Tuning an antibody against a Pandoraea rubredoxin

A leucine juts from a loop of this Pandoraea rubredoxin, directly after one of the cysteines that rubredoxins typically use to hold iron. That loop and its neighbouring strands formed the site for an antibody Fv.

Target: MTTTLDTPTEFKSWICLICGWIYNEAEGAPDDGLAPGTRWADVPADWRCPECDVSKEDFALSEF

Starting Fv: VH: EVQLVESGGGLVQPGGSLRLSCAASGFTSSRDAIHWVRQAPGKGLEWVASIVFSDGDTSYADSVKGRFTISADTSKNTAYLQMNSLRAEDTAVYYCARAKRFYDLLSGILTFTTLKYWGQGTLVTVSS VL: DIQMTQSPSSLSASVGDRVTITCRASQSIDRWLAWYQQKPGKAPKLLIYSGTSLLSGVPSRFSGSRSGTDFTLTISSLQPEDFATYYCQQNYGLTITFGQGTKVEIK

The structures here were computed, and each verdict reflects a prediction, with no affinity measured. Numbering runs sequentially along each chain. Antibody residues carry VH or VL, and all others belong to the target. Each mutant was built on and compared with the template, the best design so far.

VH p.Tyr117Arg replaced a CDR-H3 ring that rested against Cys19. The modelled interface held about level, and the template stayed. Arginine found no steady partner, and the backbone of VH Tyr103 lost its hydrogen bond to Ser62, apparently at little cost.

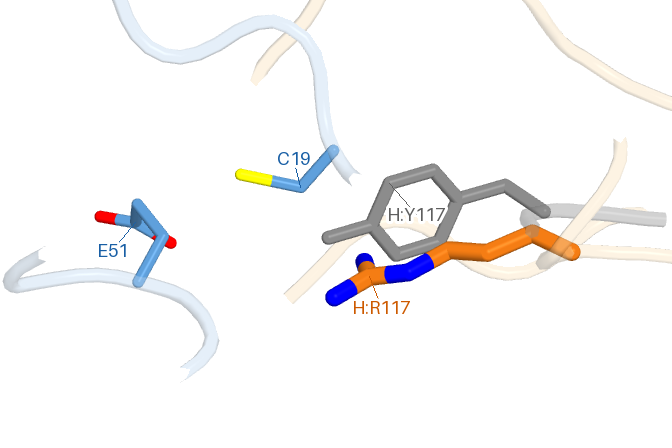
VH p.Tyr117Arg near Cys19 and Glu51, with the old side chain gray, the new one orange and target residues blue. Each close-up shows one of several predicted models, with close polar atoms joined by dashes; some don't hold up in repeat predictions, and the text doesn't count them.

VH p.Arg101Lys changed a CDR-H3 residue that only grazed Phe64. The modelled interface improved, and this mutant became the template. Lysine grazed Phe64 too, so the contacts leave the gain unexplained. A slimmer cation may suit the loop itself.

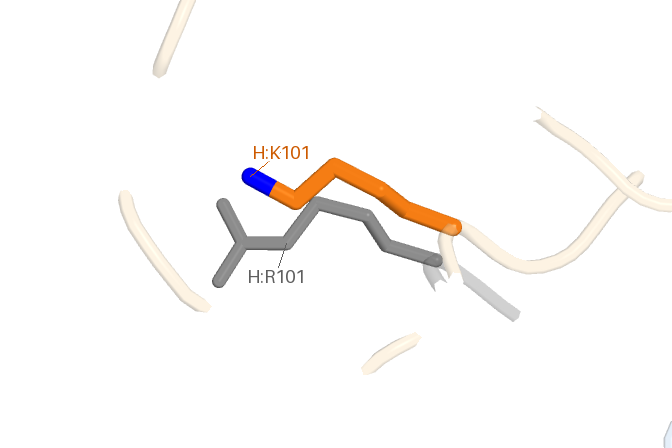
VH p.Arg101Lys, with no target residue close enough to draw.

Further along CDR-H3, VH p.Tyr103Ser shrank a residue whose backbone hydrogen-bonded to Ser62. This time the modelled interface deteriorated. Serine bonded backbone to backbone with Glu63 instead. VH Arg31 and VH Thr114 gained hydrogen bonds and VH Phe102 reached Ser62, so the added contacts evidently did not compensate for the change.

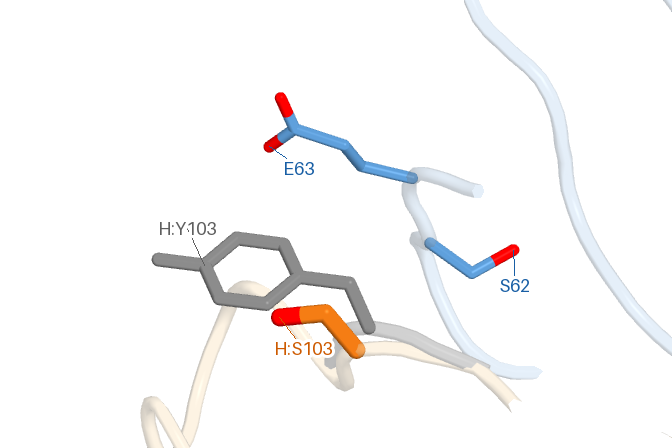
VH p.Tyr103Ser beside Ser62 and Glu63.

VH p.Tyr103Ile put a branched hydrocarbon in place of the same Ser62-bonded tyrosine. The modelled interface improved, and isoleucine was carried forward. The backbone bond remained and nothing new appeared. Isoleucine favors extended backbones, so it may have steadied the loop alongside the target's strand.

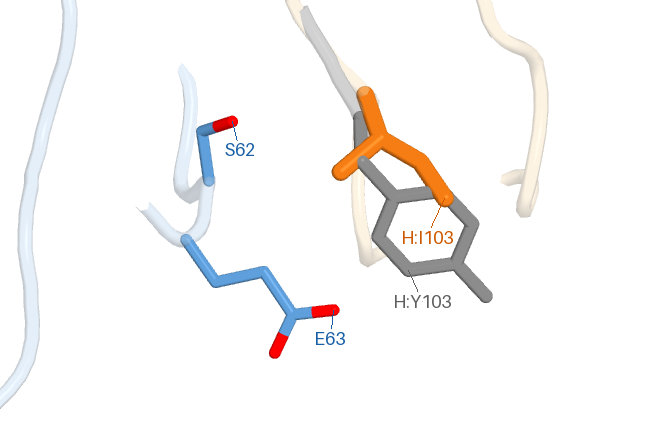
VH p.Tyr103Ile beside Ser62 and Glu63.

In CDR-H1, VH p.Phe27Gln replaced a ring with no lasting target contact. The modelled interface was essentially unchanged, and the swap was left behind. Glutamine made no lasting contact either, which probably explains the indifference.

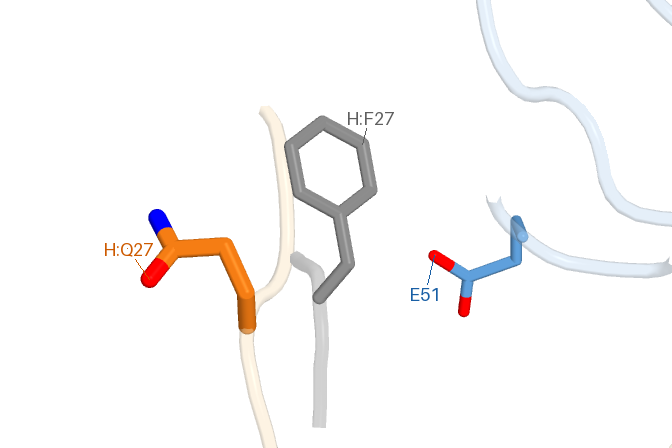
VH p.Phe27Gln with Glu51.

VH p.Phe102Trp enlarged the CDR-H3 ring nestled against Ile15, Leu17 and Phe64. The result was a deterioration of the modelled interface. Tryptophan kept those partners and added Ala60, but VL Trp32 lost hold of Leu17. The larger ring may have crowded a hydrophobic patch that phenylalanine already filled.

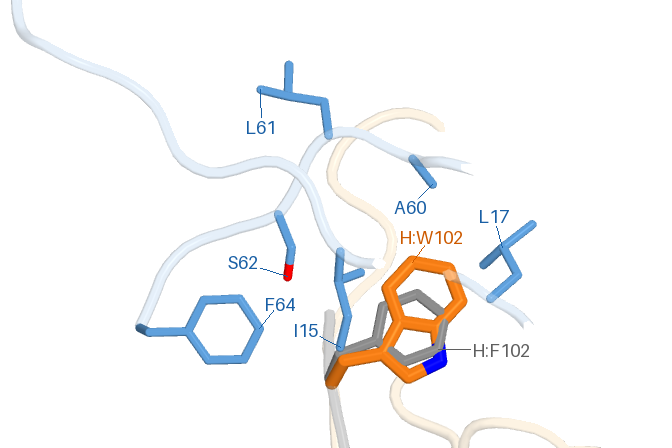
VH p.Phe102Trp among Ile15, Leu17, Ala60, Leu61, Ser62 and Phe64.

VH p.Lys116Tyr exchanged a CDR-H3 lysine that leaned on Ile18. With it the modelled interface improved, giving a new template. Tyrosine touched both Ile18 and Cys52, although VH Lys100 and VH Thr114 lost hydrogen bonds to the backbones of Gly20 and Leu17, respectively. A ring plausibly covers this nonpolar surface better than a flexible, charged chain.

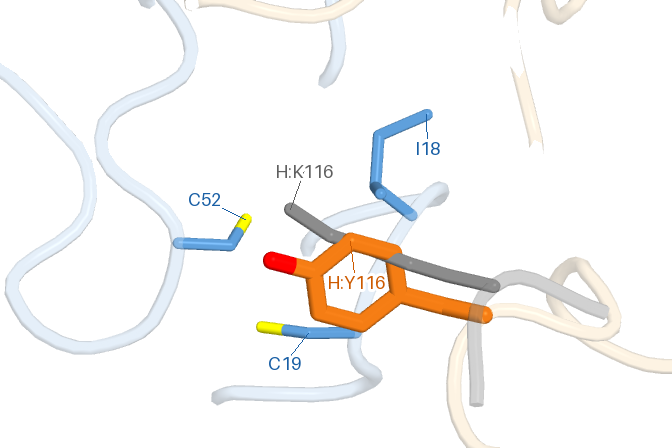
VH p.Lys116Tyr near Ile18, Cys19 and Cys52.

In CDR-L1, VL p.Arg31Tyr altered a residue that brushed Leu17 and Ala60. The modelled interface neither gained nor lost appreciably, so arginine stayed. Tyrosine made no steady contact, suggesting that those glancing touches mattered little.

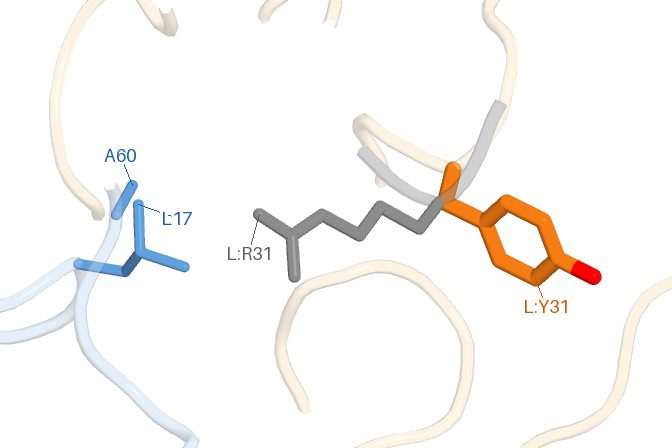
VL p.Arg31Tyr near Leu17 and Ala60.

VL p.Ser53Tyr enlarged a CDR-L2 residue in faint contact with Asp58. Here the modelled interface deteriorated. The ring found no stable partner, while VH Lys100 picked up Ile22. The contacts offer no clear cause, though bulk may be awkward at this edge.

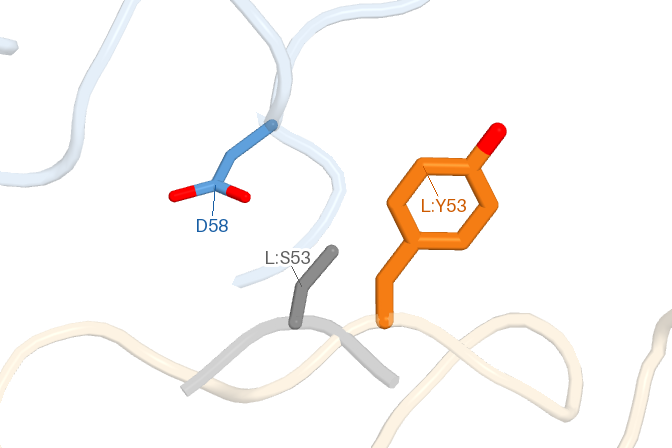
VL p.Ser53Tyr near Asp58.

Back in CDR-H3, VH p.Thr113Ile removed the hydroxyl from a residue lying against Ile15 and Leu17. The modelled interface deteriorated. Isoleucine also reached Cys19, and VH Thr114 traded its bond to the Ile18 backbone for one to the Leu17 backbone. Meanwhile VH Tyr116 lost Cys52, and VH Tyr117 lost a hydrogen bond to Glu51. The extra bulk seems to have shifted its neighbours.

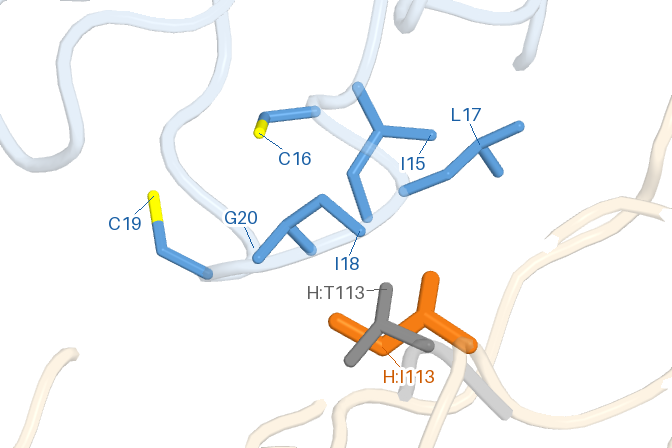
VH p.Thr113Ile beside the target stretch from Ile15 to Gly20.

VL p.Trp32Tyr trimmed the CDR-L1 ring that pressed against Leu17. Deterioration of the modelled interface followed. Tyrosine made no steady target contact, so reaching the leucine probably takes the broader tryptophan ring.

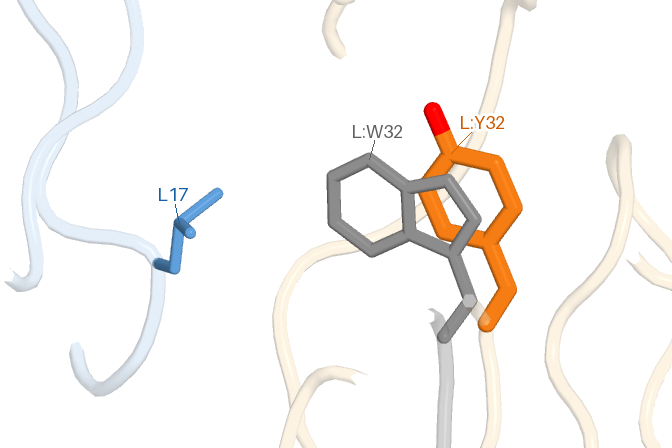
VL p.Trp32Tyr next to Leu17.

VH p.Leu105Asn made a CDR-H3 residue polar where it lay along Leu61, Ser62 and Glu63, bonded backbone to backbone with Leu61. The modelled interface deteriorated. Asparagine kept all of this and added a hydrogen bond to the Glu63 backbone. That bond may not have repaid the cost of pulling an amide from water and giving up leucine's nonpolar surface.

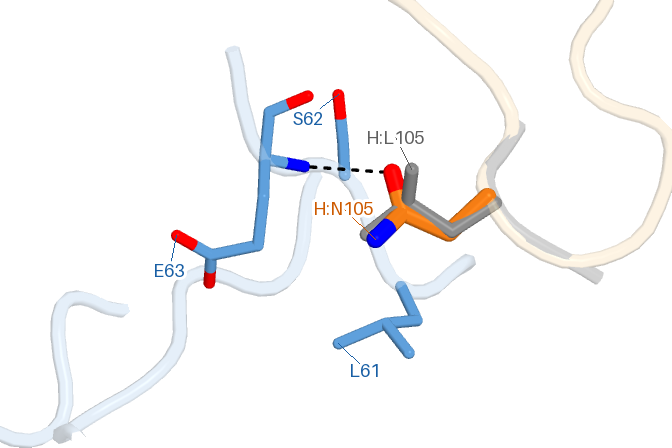
VH p.Leu105Asn along Leu61, Ser62 and Glu63.

VH p.Thr58Ala shortened a CDR-H2 residue with no steady target contact. It left the modelled interface about where it was, and threonine was retained. Alanine likewise stayed clear, as expected for a position away from the site.

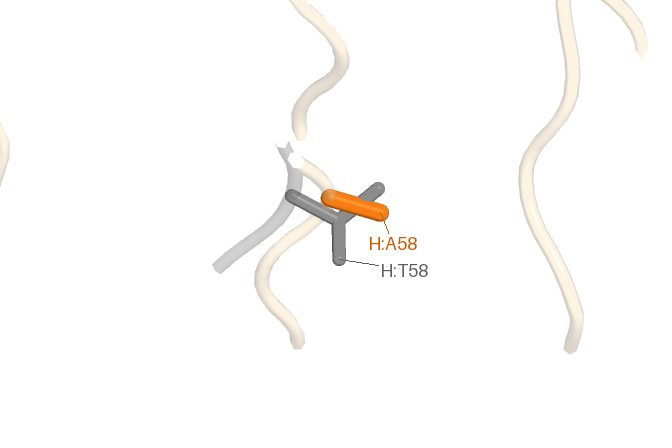
VH p.Thr58Ala, with no target residue close enough to draw.

VH p.Ile103Tyr restored the original ring where the isoleucine backbone bonded to Ser62. The modelled interface deteriorated. Tyrosine kept that bond and added a backbone bond with Glu63, while VH Lys100 touched Ile22. Extra contacts again failed to help, consistent with isoleucine acting through loop shape.

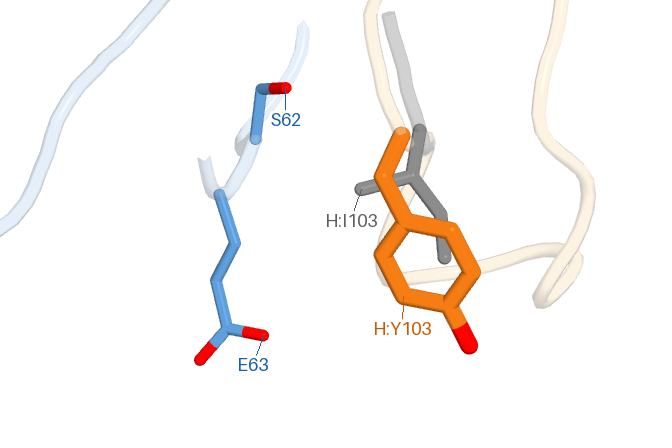
VH p.Ile103Tyr beside Ser62 and Glu63.

VH p.Lys101Ile removed the charge from the residue that skimmed Phe64. The modelled interface deteriorated sharply. Isoleucine still skimmed Phe64, but VH Ile103 lost its Ser62 bond and instead touched Glu63 and bonded to its backbone, while VH Lys100 reached Ile22. A flexible cation here may help position the loop, or complement this acidic target.

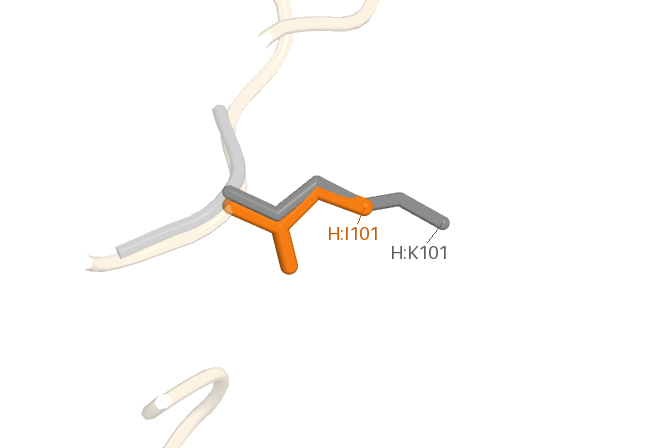
VH p.Lys101Ile, with no target residue close enough to draw.

VH p.Ile103Ser put a small polar side chain at the position bonded to Ser62. Once more the modelled interface deteriorated. Serine left Ser62 to touch Glu63 and bond with its backbone, and VH Arg31 gained a bond to the Phe64 backbone. The repeated shift suggests that serine holds the loop less well.

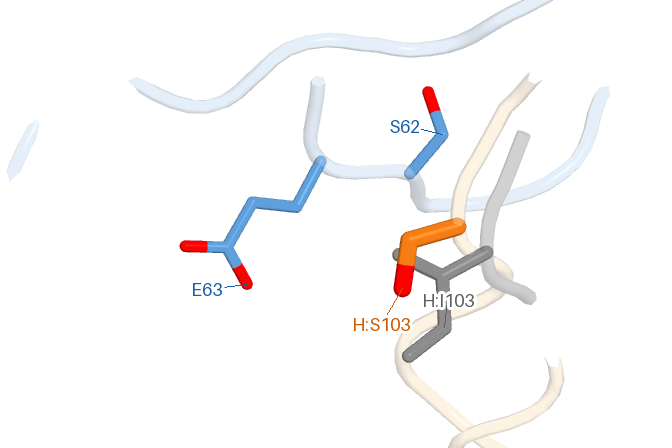
VH p.Ile103Ser beside Ser62 and Glu63.

VH p.Tyr116Phe took the hydroxyl off the ring covering Ile18 and Cys52. The modelled interface stayed much the same, and tyrosine remained. Phenylalanine kept both contacts, implying that the ring did the useful work.

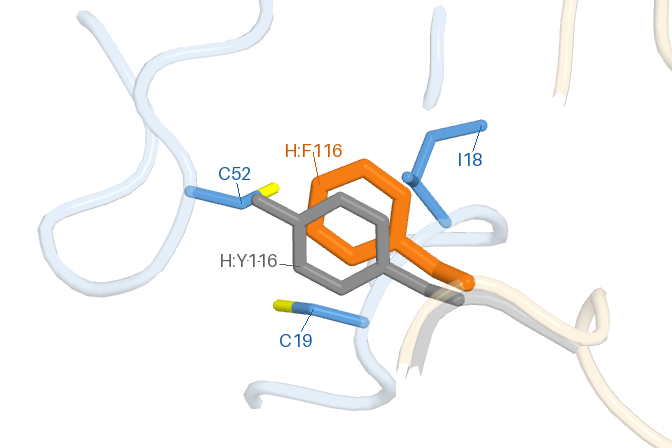
VH p.Tyr116Phe near Ile18, Cys19 and Cys52.

The best design overall carried VH p.Arg101Lys, VH p.Tyr103Ile and VH p.Lys116Tyr, all in CDR-H3. Its modelled interface was confidently predicted and far better than the starting one.

Final Fv: VH: EVQLVESGGGLVQPGGSLRLSCAASGFTSSRDAIHWVRQAPGKGLEWVASIVFSDGDTSYADSVKGRFTISADTSKNTAYLQMNSLRAEDTAVYYCARAKKFIDLLSGILTFTTLYYWGQGTLVTVSS VL: DIQMTQSPSSLSASVGDRVTITCRASQSIDRWLAWYQQKPGKAPKLLIYSGTSLLSGVPSRFSGSRSGTDFTLTISSLQPEDFATYYCQQNYGLTITFGQGTKVEIK

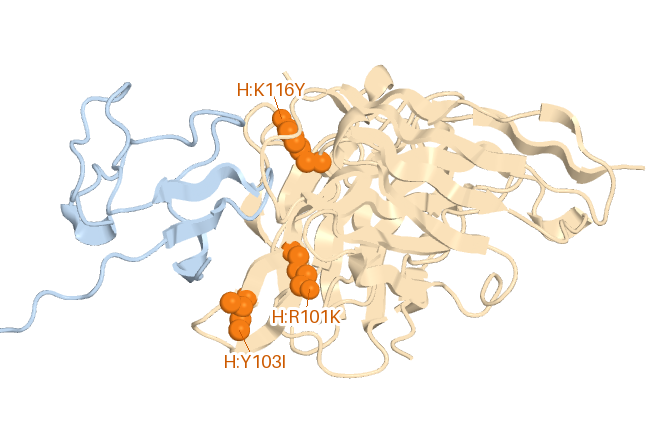
The final complex, with the target pale blue, the Fv pale orange and side chains that differ from the start as orange spheres.

For this target, the predictions favor well-fitted nonpolar cover around Ile15, Leu17 and Ile18. VH Phe102, VH Thr113 and VL Trp32 surrounded Leu17, while VH Thr114 bonded to the target loop's backbone. Ile18 was covered by VL Leu46, VL Tyr49, VL Leu55 and VH Tyr116, where either tyrosine or phenylalanine served and also reached Cys52. Along Leu61 to Glu63, the predictions favor backbone hydrogen bonds carried by aliphatic residues, VH Ile103 and VH Leu105, with lysine nearby at VH 101.

They disfavor extra bulk at VH 102, VH 113 and VL 53, a smaller ring at VL 32, serine or tyrosine at VH 103, asparagine at VH 105 and, above all, isoleucine at VH 101. An added contact was a poor guide by itself, since several mutants gained one while the modelled interface deteriorated.